The target was the heat-inducible transcription repressor HrcA from Katanobacteria.

Target sequence: MDTQLSSRQQDILHAIIQDFVESAEPVGSESLVEKYEFDFSPATTRNEMVELTKKGFLQKDHVSAGRIPTTMAFRFYVKNLMDEKQLPVINEVAIKQRLWDHRHNLDQLLRNATYAVADELHNLTIVITDDGSVYSAGSAHILRHPEFYDIDVTRTVLHLIDRHDMLNAMATQLAQDTEFGLLLGDETGMPSMSSCGLVVGRLHLPQGHGGFLTVLGPNRLDYPNVIPTLRYMQNLINEFSRNW

Starting nanobody, numbered sequentially along the chain: QVQLVESGGGSVQAGGSLRLSCAASGRTDSVSLMAWFRQAPGKERENVAVIRAYIKITYYAESVKGRFTISRDNAKNTVYLQMNSLKPEDTAVYYCAATSGARIGNTDPSLYDYWGQGTQVTVSS

Backbone model:
């Protein structure tokens, strides 16, 4: 499959993803051209969207005439298009101060780190350790997103919180030397999670133990903010763990 | 080949405004990003703002966010930098740059293939 995209195709895909991240609705050519002030016509945009569909970046919505980004599109976006935002220094300081008093107690460190990420990102955050400990925060945040109005999706997420072995199995799908990764849609191995995504950071804990820091939400997560926040927290936990 | 020509630089008092222009010519269909960089005396060249070539998706350095606006005139193949609430620390040579395939918001000048000659902006206190 040819996955090379022209500059125009990249711009169209970027606009589609940004619009879909905001709306959760299938995307049409006329609204995109107006919203993002395209340098070309809606007819040209439609033709390029057909080509993007053929290349596997878009899929037709069976209910409407619009198009929805695929897992391939979100991976391309994260790798090639998004601007990974730098976490503001004031936010970094606030997070570090919140955890500082707990830096010598692993249970409290992980619990407060989980709360801090969930509060900052407004997403469900889960920390798991290889000895079986689990910390979760912000499960109600999933209800901010229409993807979770489907009871089967929400039931699956609640089951993952209750059955930590399932989440751990999903997280270990990352290559063993991978410090940070994504599991999007059907990559989770669960049909009810086809509209969901996980951002997973590997933890290095005292005495050679490991774990994962995970954010769970729709495929359309705010990756420009989620990724740097998770990296900062991952690095902070690993730093504090080394000082034991 | 892509040629970039800046204009609109000059001197202004603190709190004032300037609008820079960058006219692009040549094989502009291969360009995916256009950007403004600046270099103050004795400092490294730094990214100021980025815009995608065909759509209005933008990035701004934190030091200029809320004060500067990058925009594009589709008919003139020209990119602008509207600079408001100027400060003495904004004094620099401003460069227009262009590249293909790079992420928006990339601050590394080495990833930009084409550069203008630069235009001086001086902000007096």
């Amino acid at each position: 499959m040819d996955t090379q995209l022209s500059s125009r195709q990249q711009d169209i895909l970027h606009a589609i993803i940004q619009d879909f991240v905001e709306s959760a609705e299938p995307v049409g050519s006329e609204s995109l051209v107006e919203k993002y002030e395209f340098d070309f016509s809606p007819a040209t945009t439609r033709n390029e969207m057909v080509e993007l569909t053929k290349k596997g970046f878009l899929q037709k919505d069976h209910v409407s005439a619009g198009r929805i980004p695929t897992t391939m599109a979100f991976r391309f976006y994260v790798k090639n298009l998004m601007d990974e935002k730098q976490l503001p220094v004031i936010n970094e300081v606030a997070i570090k101060q919140r955890l500082w008093d707990h830096r010598h107690n692993l249970d409290q460190l992980l619990r407060n780190a989980t709360y801090a990420v969930a509060d900052e990102l407004h997403n469900l955050t889960i920390v798991i350790t290889d000895d079986g400990s689990v910390y979760s925060a912000g499960s109600a945040h999933i209800l901010r997103h229409p993807e979770f109005y489907d009871i089967d999706v929400t039931r699956t997420v609640l089951h993952l919180i209750d059955r930590h072995d399932m989440l751990n199995a999903m997280a270990t799908q990352l290559a063993q030397d991978t410090e940070f990764g994504l599991l999007l849609g059907d990559e989770t191995g669960m049909p009810s999670m086809s509209s969901c995504g996980l951002v997973v950071g590997r933890l290095h804990l005292p005495q050679g133990h490991g774990g994962f820091l995970t954010v769970l939400g729709p495929n359309r997560l705010d990756y420009p903010n989620v990724i740097p926040t998770l990296r900062y927290m991952q690095n902070l936990i690993n730093e504090f763990s080394r000082n034991w | 080949q892509v040629q970039l020509v800046e204009s609109g630089g000059g001197s202004v008092q603190a709190g004032g405004s300037l609008r820079l222009s960058c006219a692009a010519s040549g094989r502009t269909d291969s360009v995916s990003l256009m950007a403004w960089f600046r270099q103050a005396p004795g400092k490294e060249r730094e990214n100021v703002a980025v815009i995608r070539a065909y759509i209005k998706i933008t990035y701004y350095a934190e030091s200029v966010k809320g004060r500067f606006t990058i925009s594009r005139d589709n008919a003139k193949n020209t990119v602008y930098l509207q600079m408001n609430s100027l400060k003495p620390e904004d004094t620099a040579v401003y460069y227009c740059a262009a590249t293909s395939g790079a992420r928006i918001g990339n601050t590394d000048p080495s990833l930009y293939d084409y550069w203008g000659q630069g235009t001086q902006v001086t902000v007096s206190s």

All structures and binding outcomes described here were computational predictions rather than measurements.

The first mutant combined I57L and R103I, and its predicted effect was negative. In the parent, binder Ile57 in CDR2 rested against target His14 and Tyr36, while binder Arg103 in CDR3 hydrogen-bonded to the backbone of target Val78 and Lys79 and lay against Asn80 and Leu81. An isoleucine side chain cannot make such bonds, which may explain the loss, although the mutations were not separated. The mutant could not be placed reliably on the target, and the parent was retained.

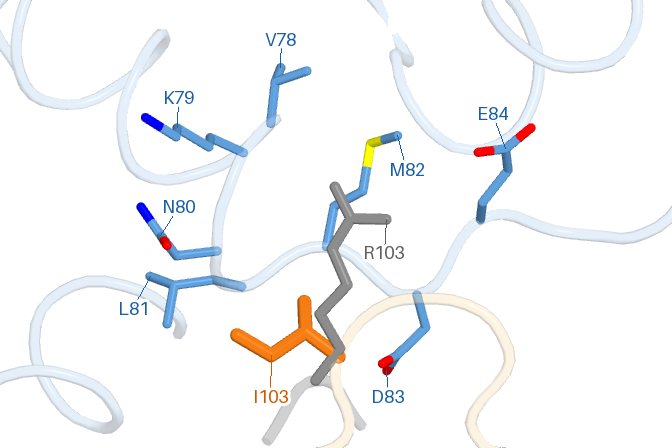
R103I near target Val78, Lys79, Asn80 and Leu81, with the old side chain in gray, the new one in orange and target residues in blue. Here and below, any dashes link polar atoms that lie close in one sampled model; the text counts only contacts that most of the models share.

Introducing I55L, G105R and L111D had a large positive predicted effect. Binder Ile55 in CDR2 had packed against target Asp11, Ala15 and Phe38. Leucine gave up Ala15 but reached His14 and Tyr36, and its backbone hydrogen-bonded to Asp11. In CDR3, binder Gly105 had only grazed target Asp83, whereas arginine formed a salt bridge with it. Binder position 111 made no stable contact before or after. Elsewhere, binder Asp29 and Arg52 gained hydrogen bonds to target Ser7 and Gln10, respectively, although Arg52 lost some packing and binder Tyr54 lost a backbone bond to target Asp39. Better aromatic packing and the new charge pair were both plausible contributors. This mutant became the parent.

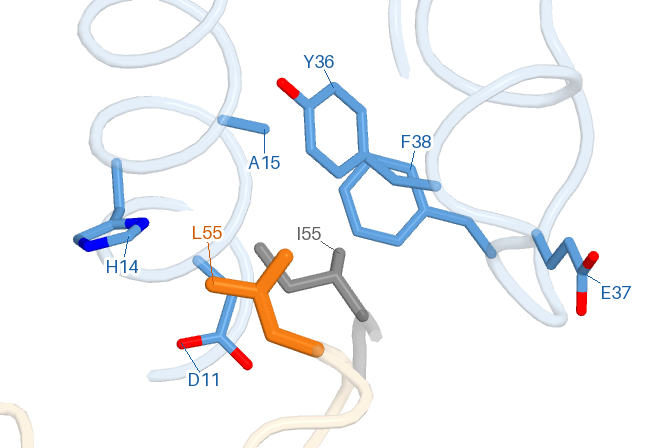
I55L among target Asp11, His14, Ala15, Tyr36 and Phe38.

For Y54H with L55S, the predicted effect was strongly negative, and no dependable pose emerged. Binder Tyr54 in CDR2 had packed against target Ser7, Arg8, Asp11, Phe38 and Phe40, next to the surface covered by Leu55. Smaller, more polar side chains probably left this partly aromatic patch poorly filled.

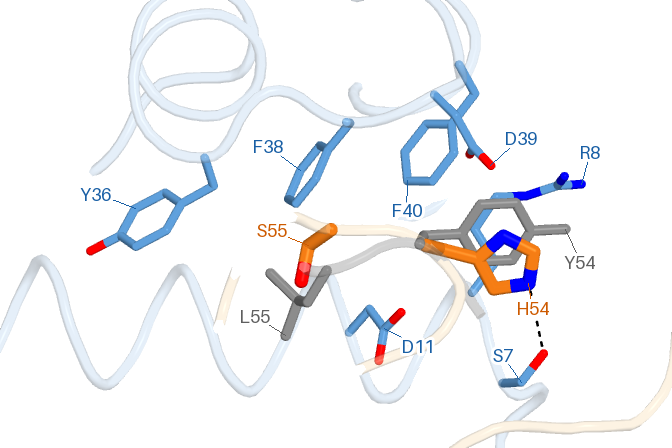
Y54H and L55S with target Ser7, Arg8, Asp11, Tyr36, Phe38 and Phe40.

The mutant carrying L55H, K56R and I104E also showed a large negative predicted effect. In the parent, binder Lys56 touched target Glu37, and binder Ile104 in CDR3 packed against target His14, Leu81 and Asp83, with a backbone bond to Asn80. The mutant's binding mode was unresolved. Glutamate may have been repelled by Asp83, and histidine may have fitted poorly where Leu55 had met the target's aromatic rings.

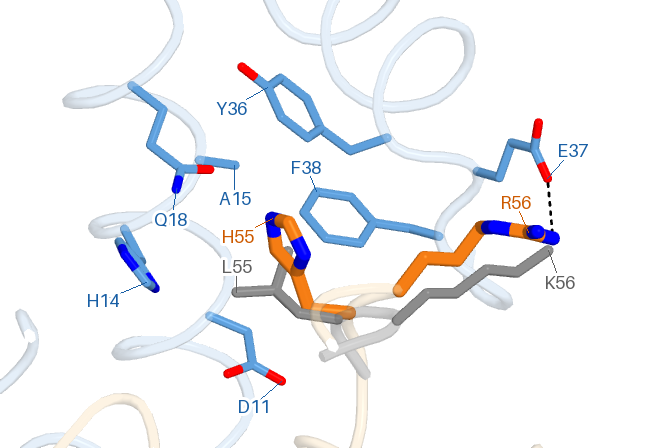
L55H and K56R near target Asp11, His14, Tyr36, Glu37 and Phe38.

Together, S32R, I104Y and R105K gave a strongly negative predicted effect. Binder Ser32 in CDR1 had sat against target Ser7. Arginine there and tyrosine at position 104 both added bulk at the interface, so crowding was a possible cause. Lysine kept the charge with which binder Arg105 had paired with target Asp83, though not its geometry. No reliable complex was available to distinguish these explanations.

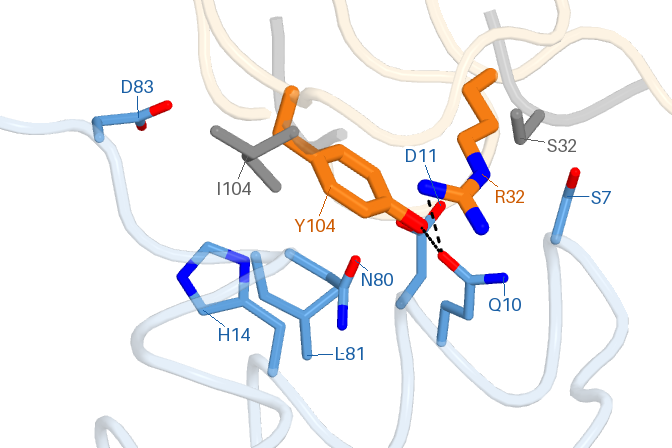
I104Y and S32R with target Ser7, Gln10, Asp11, His14, Leu81 and Asp83.

The predicted effect of I104T with D108R was positive. Binder Thr104 gave up the packing of isoleucine and its backbone bond to target Asn80, instead hydrogen-bonding to target Asp83 through both side chain and backbone. A small hydroxyl-bearing residue appeared to suit this carboxylate better than glutamate or the bulky tyrosine. Binder position 108 made no lasting contact with either side chain, although an indirect contribution from the charge reversal could not be excluded. Binder Arg52 also switched its hydrogen bond from target Gln10 to His14, and binder Asp29 added a backbone bond to target Ser7. Both mutations were carried forward in the new parent.

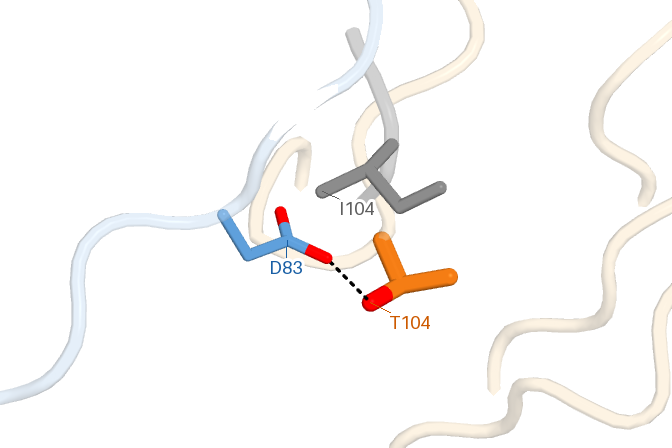
I104T beside target Asp83, with the old binder laid onto the new pose.

Combining V31L, S32Y and K56R produced a large negative predicted effect, with no trustworthy pose. In the parent, the backbone of binder Val31 hydrogen-bonded to target Ser7, binder Ser32 lay just within reach of target Ser7, Gln10 and Asp11, and binder Lys56 still touched target Glu37. Enlarging adjacent CDR1 side chains may have pushed the loop off the target helix, though K56R could also have contributed.

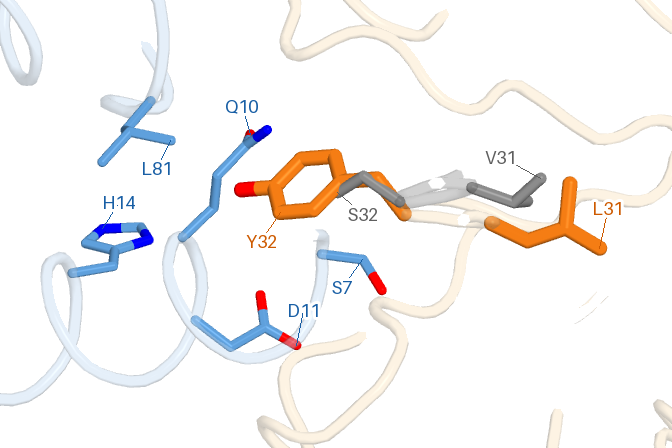
S32Y and V31L near target Ser7, Gln10, Asp11, His14 and Leu81.

A strongly negative predicted effect followed from L55N, A102Q and R105N. Binder Ala102 in CDR3 had packed against target Leu81, and binder Arg105 had lain along target Asp83, hydrogen-bonding to it and to the backbone of Glu84. The mutant was not docked convincingly. Amides at positions 55 and 102 presumably weakened nonpolar packing, while Asn105 lacked the reach and charge of arginine.

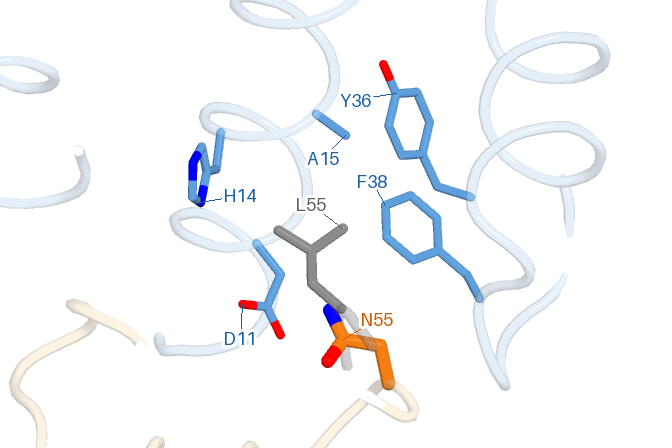
L55N among target Asp11, His14, Ala15, Tyr36 and Phe38.

Pairing L55T with R103T was likewise strongly negative in its predicted effect and left the pose uncertain. Threonine was probably too short and polar to replace binder Leu55 against target Tyr36 and Phe38. It may also have been too short to reproduce the packing of binder Arg103 on target Asn80 and Leu81.

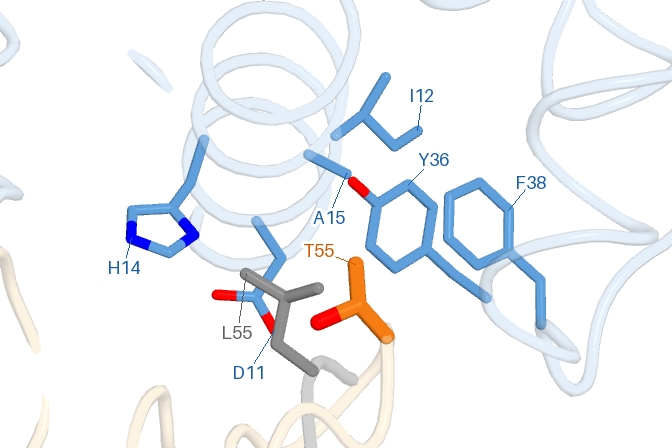
L55T with target Asp11, Ile12, His14, Tyr36 and Phe38.

With S30T, R52F and A102Y, the predicted effect was negative and large. Binder Ser30 had made only marginal contact with target Ser7, but binder Arg52 in CDR2 had formed a salt bridge with target Asp11 and a hydrogen bond with His14. Phenylalanine could supply neither, and tyrosine may have been too large for the place of binder Ala102 beside target Leu81. No well-defined complex was obtained.

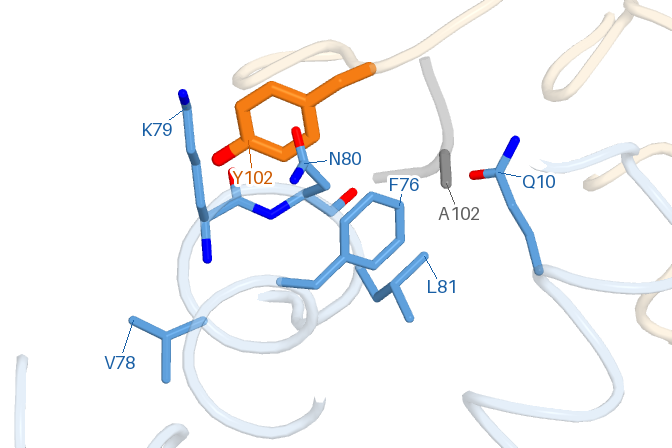
A102Y near target Gln10, Lys79, Asn80 and Leu81, with the mutant laid onto the parent's pose.

The D29T, Y54E and I57D mutant had a strongly negative predicted effect and no settled binding mode. Binder Asp29 had held target Ser7 through backbone hydrogen bonds, while binder Ile57 only brushed target His14 and Gln18. Glutamate at position 54 removed the aromatic ring and would have put negative charge near target Asp11 and Asp39, a likely penalty that Asp57 may have compounded.

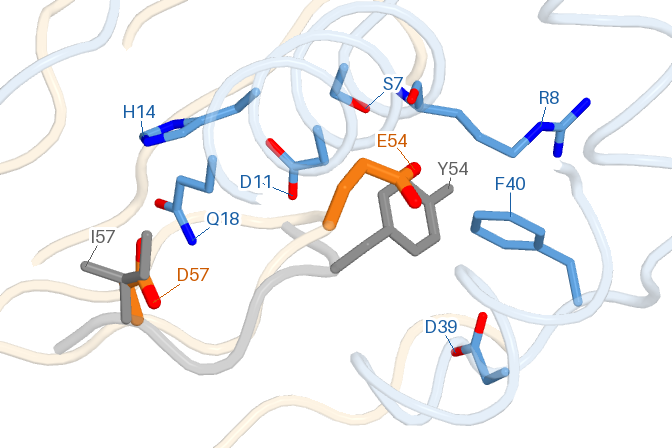
Y54E and I57D near target Arg8, Asp11, His14, Gln18, Asp39 and Phe40, with the mutant laid onto the parent's pose.

On its own, Y54N had a large negative predicted effect. Binder Tyr54 had spanned target Ser7, Arg8, Asp11, Phe38, Asp39 and Phe40, and the mutant could not be positioned with confidence. This single mutation isolated the importance of the tyrosine, whose broad ring presumably covered a surface that asparagine could not.

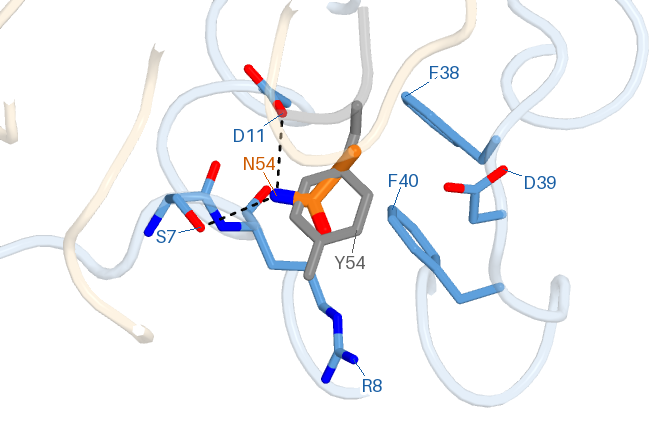
Y54N among target Ser7, Arg8, Asp11, Phe38, Asp39 and Phe40.

The predicted effect of D29E, Y54L and R105L was also strongly negative, again without a reliable pose. Glutamate lengthened the binder side chain beside target Ser7, and Leu105 removed the positive charge next to target Asp83. The result was consistent with position 54 needing a large ring rather than hydrophobicity alone, but the accompanying mutations left this unproven.

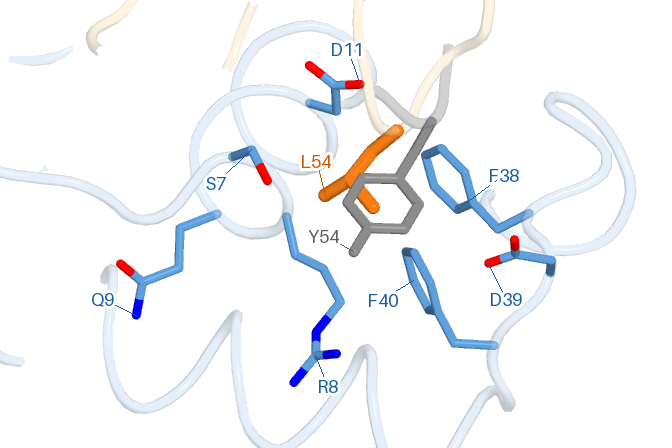
Y54L near target Ser7, Arg8, Asp11, Phe38 and Phe40, with the mutant laid onto the parent's pose.

The single mutation S32N had a positive predicted effect. Whereas binder Ser32 had scarcely reached the target helix, asparagine packed against target Ser7 and hydrogen-bonded to Gln10 and Asp11. Binder Arg52 also gained a hydrogen bond to the backbone of target Leu81. The amide was apparently long enough to reach polar partners without the bulk of arginine or tyrosine, and the mutation was kept.

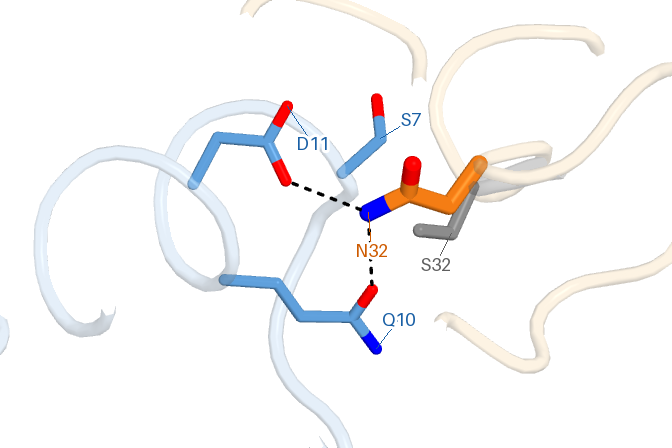
S32N beside target Ser7, Gln10 and Asp11.

This mutant was the best design overall, carrying S32N, I55L, I104T, G105R, D108R and L111D. Its interface was modelled with confidence, and its predicted binding was far better than that of the starting nanobody.

Final sequence: QVQLVESGGGSVQAGGSLRLSCAASGRTDSVNLMAWFRQAPGKERENVAVIRAYLKITYYAESVKGRFTISRDNAKNTVYLQMNSLKPEDTAVYYCAATSGARTRNTRPSDYDYWGQGTQVTVSS

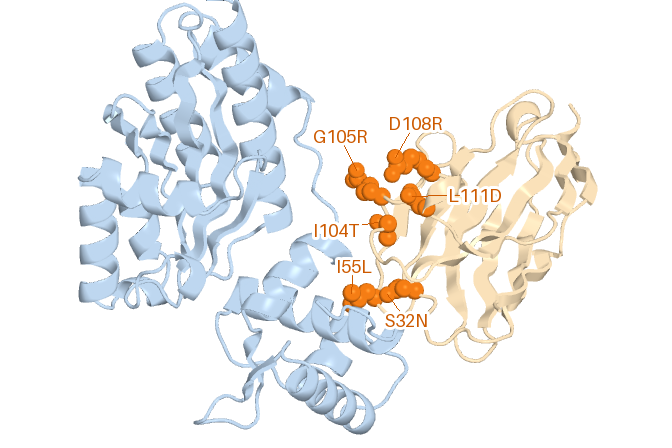
The final complex, with the target in pale blue, the binder in pale orange and side chains that differ from the start as orange spheres.

Overall, the predictions favored a binder with a large aromatic residue at position 54 and leucine at 55, covering target Asp11 and the nearby Tyr36, Phe38 and Phe40. Along the target helix bearing Ser7, Gln10, Asp11 and His14, they favored polar partners: backbone bonds from binder residues 29 and 31, a compact amide at 32 and arginine at 52. Against target Lys79 to Asp83, the preferred CDR3 had a small residue at 102, arginine at 103 and 105, and threonine at 104. The predictions disfavored smaller or more polar replacements at binder positions 54 and 55, bulky residues at 32, 102 and 104, loss of the interface arginines, and acidic side chains facing the target's aspartates. Of these penalties, only the loss of Tyr54 was tested in isolation.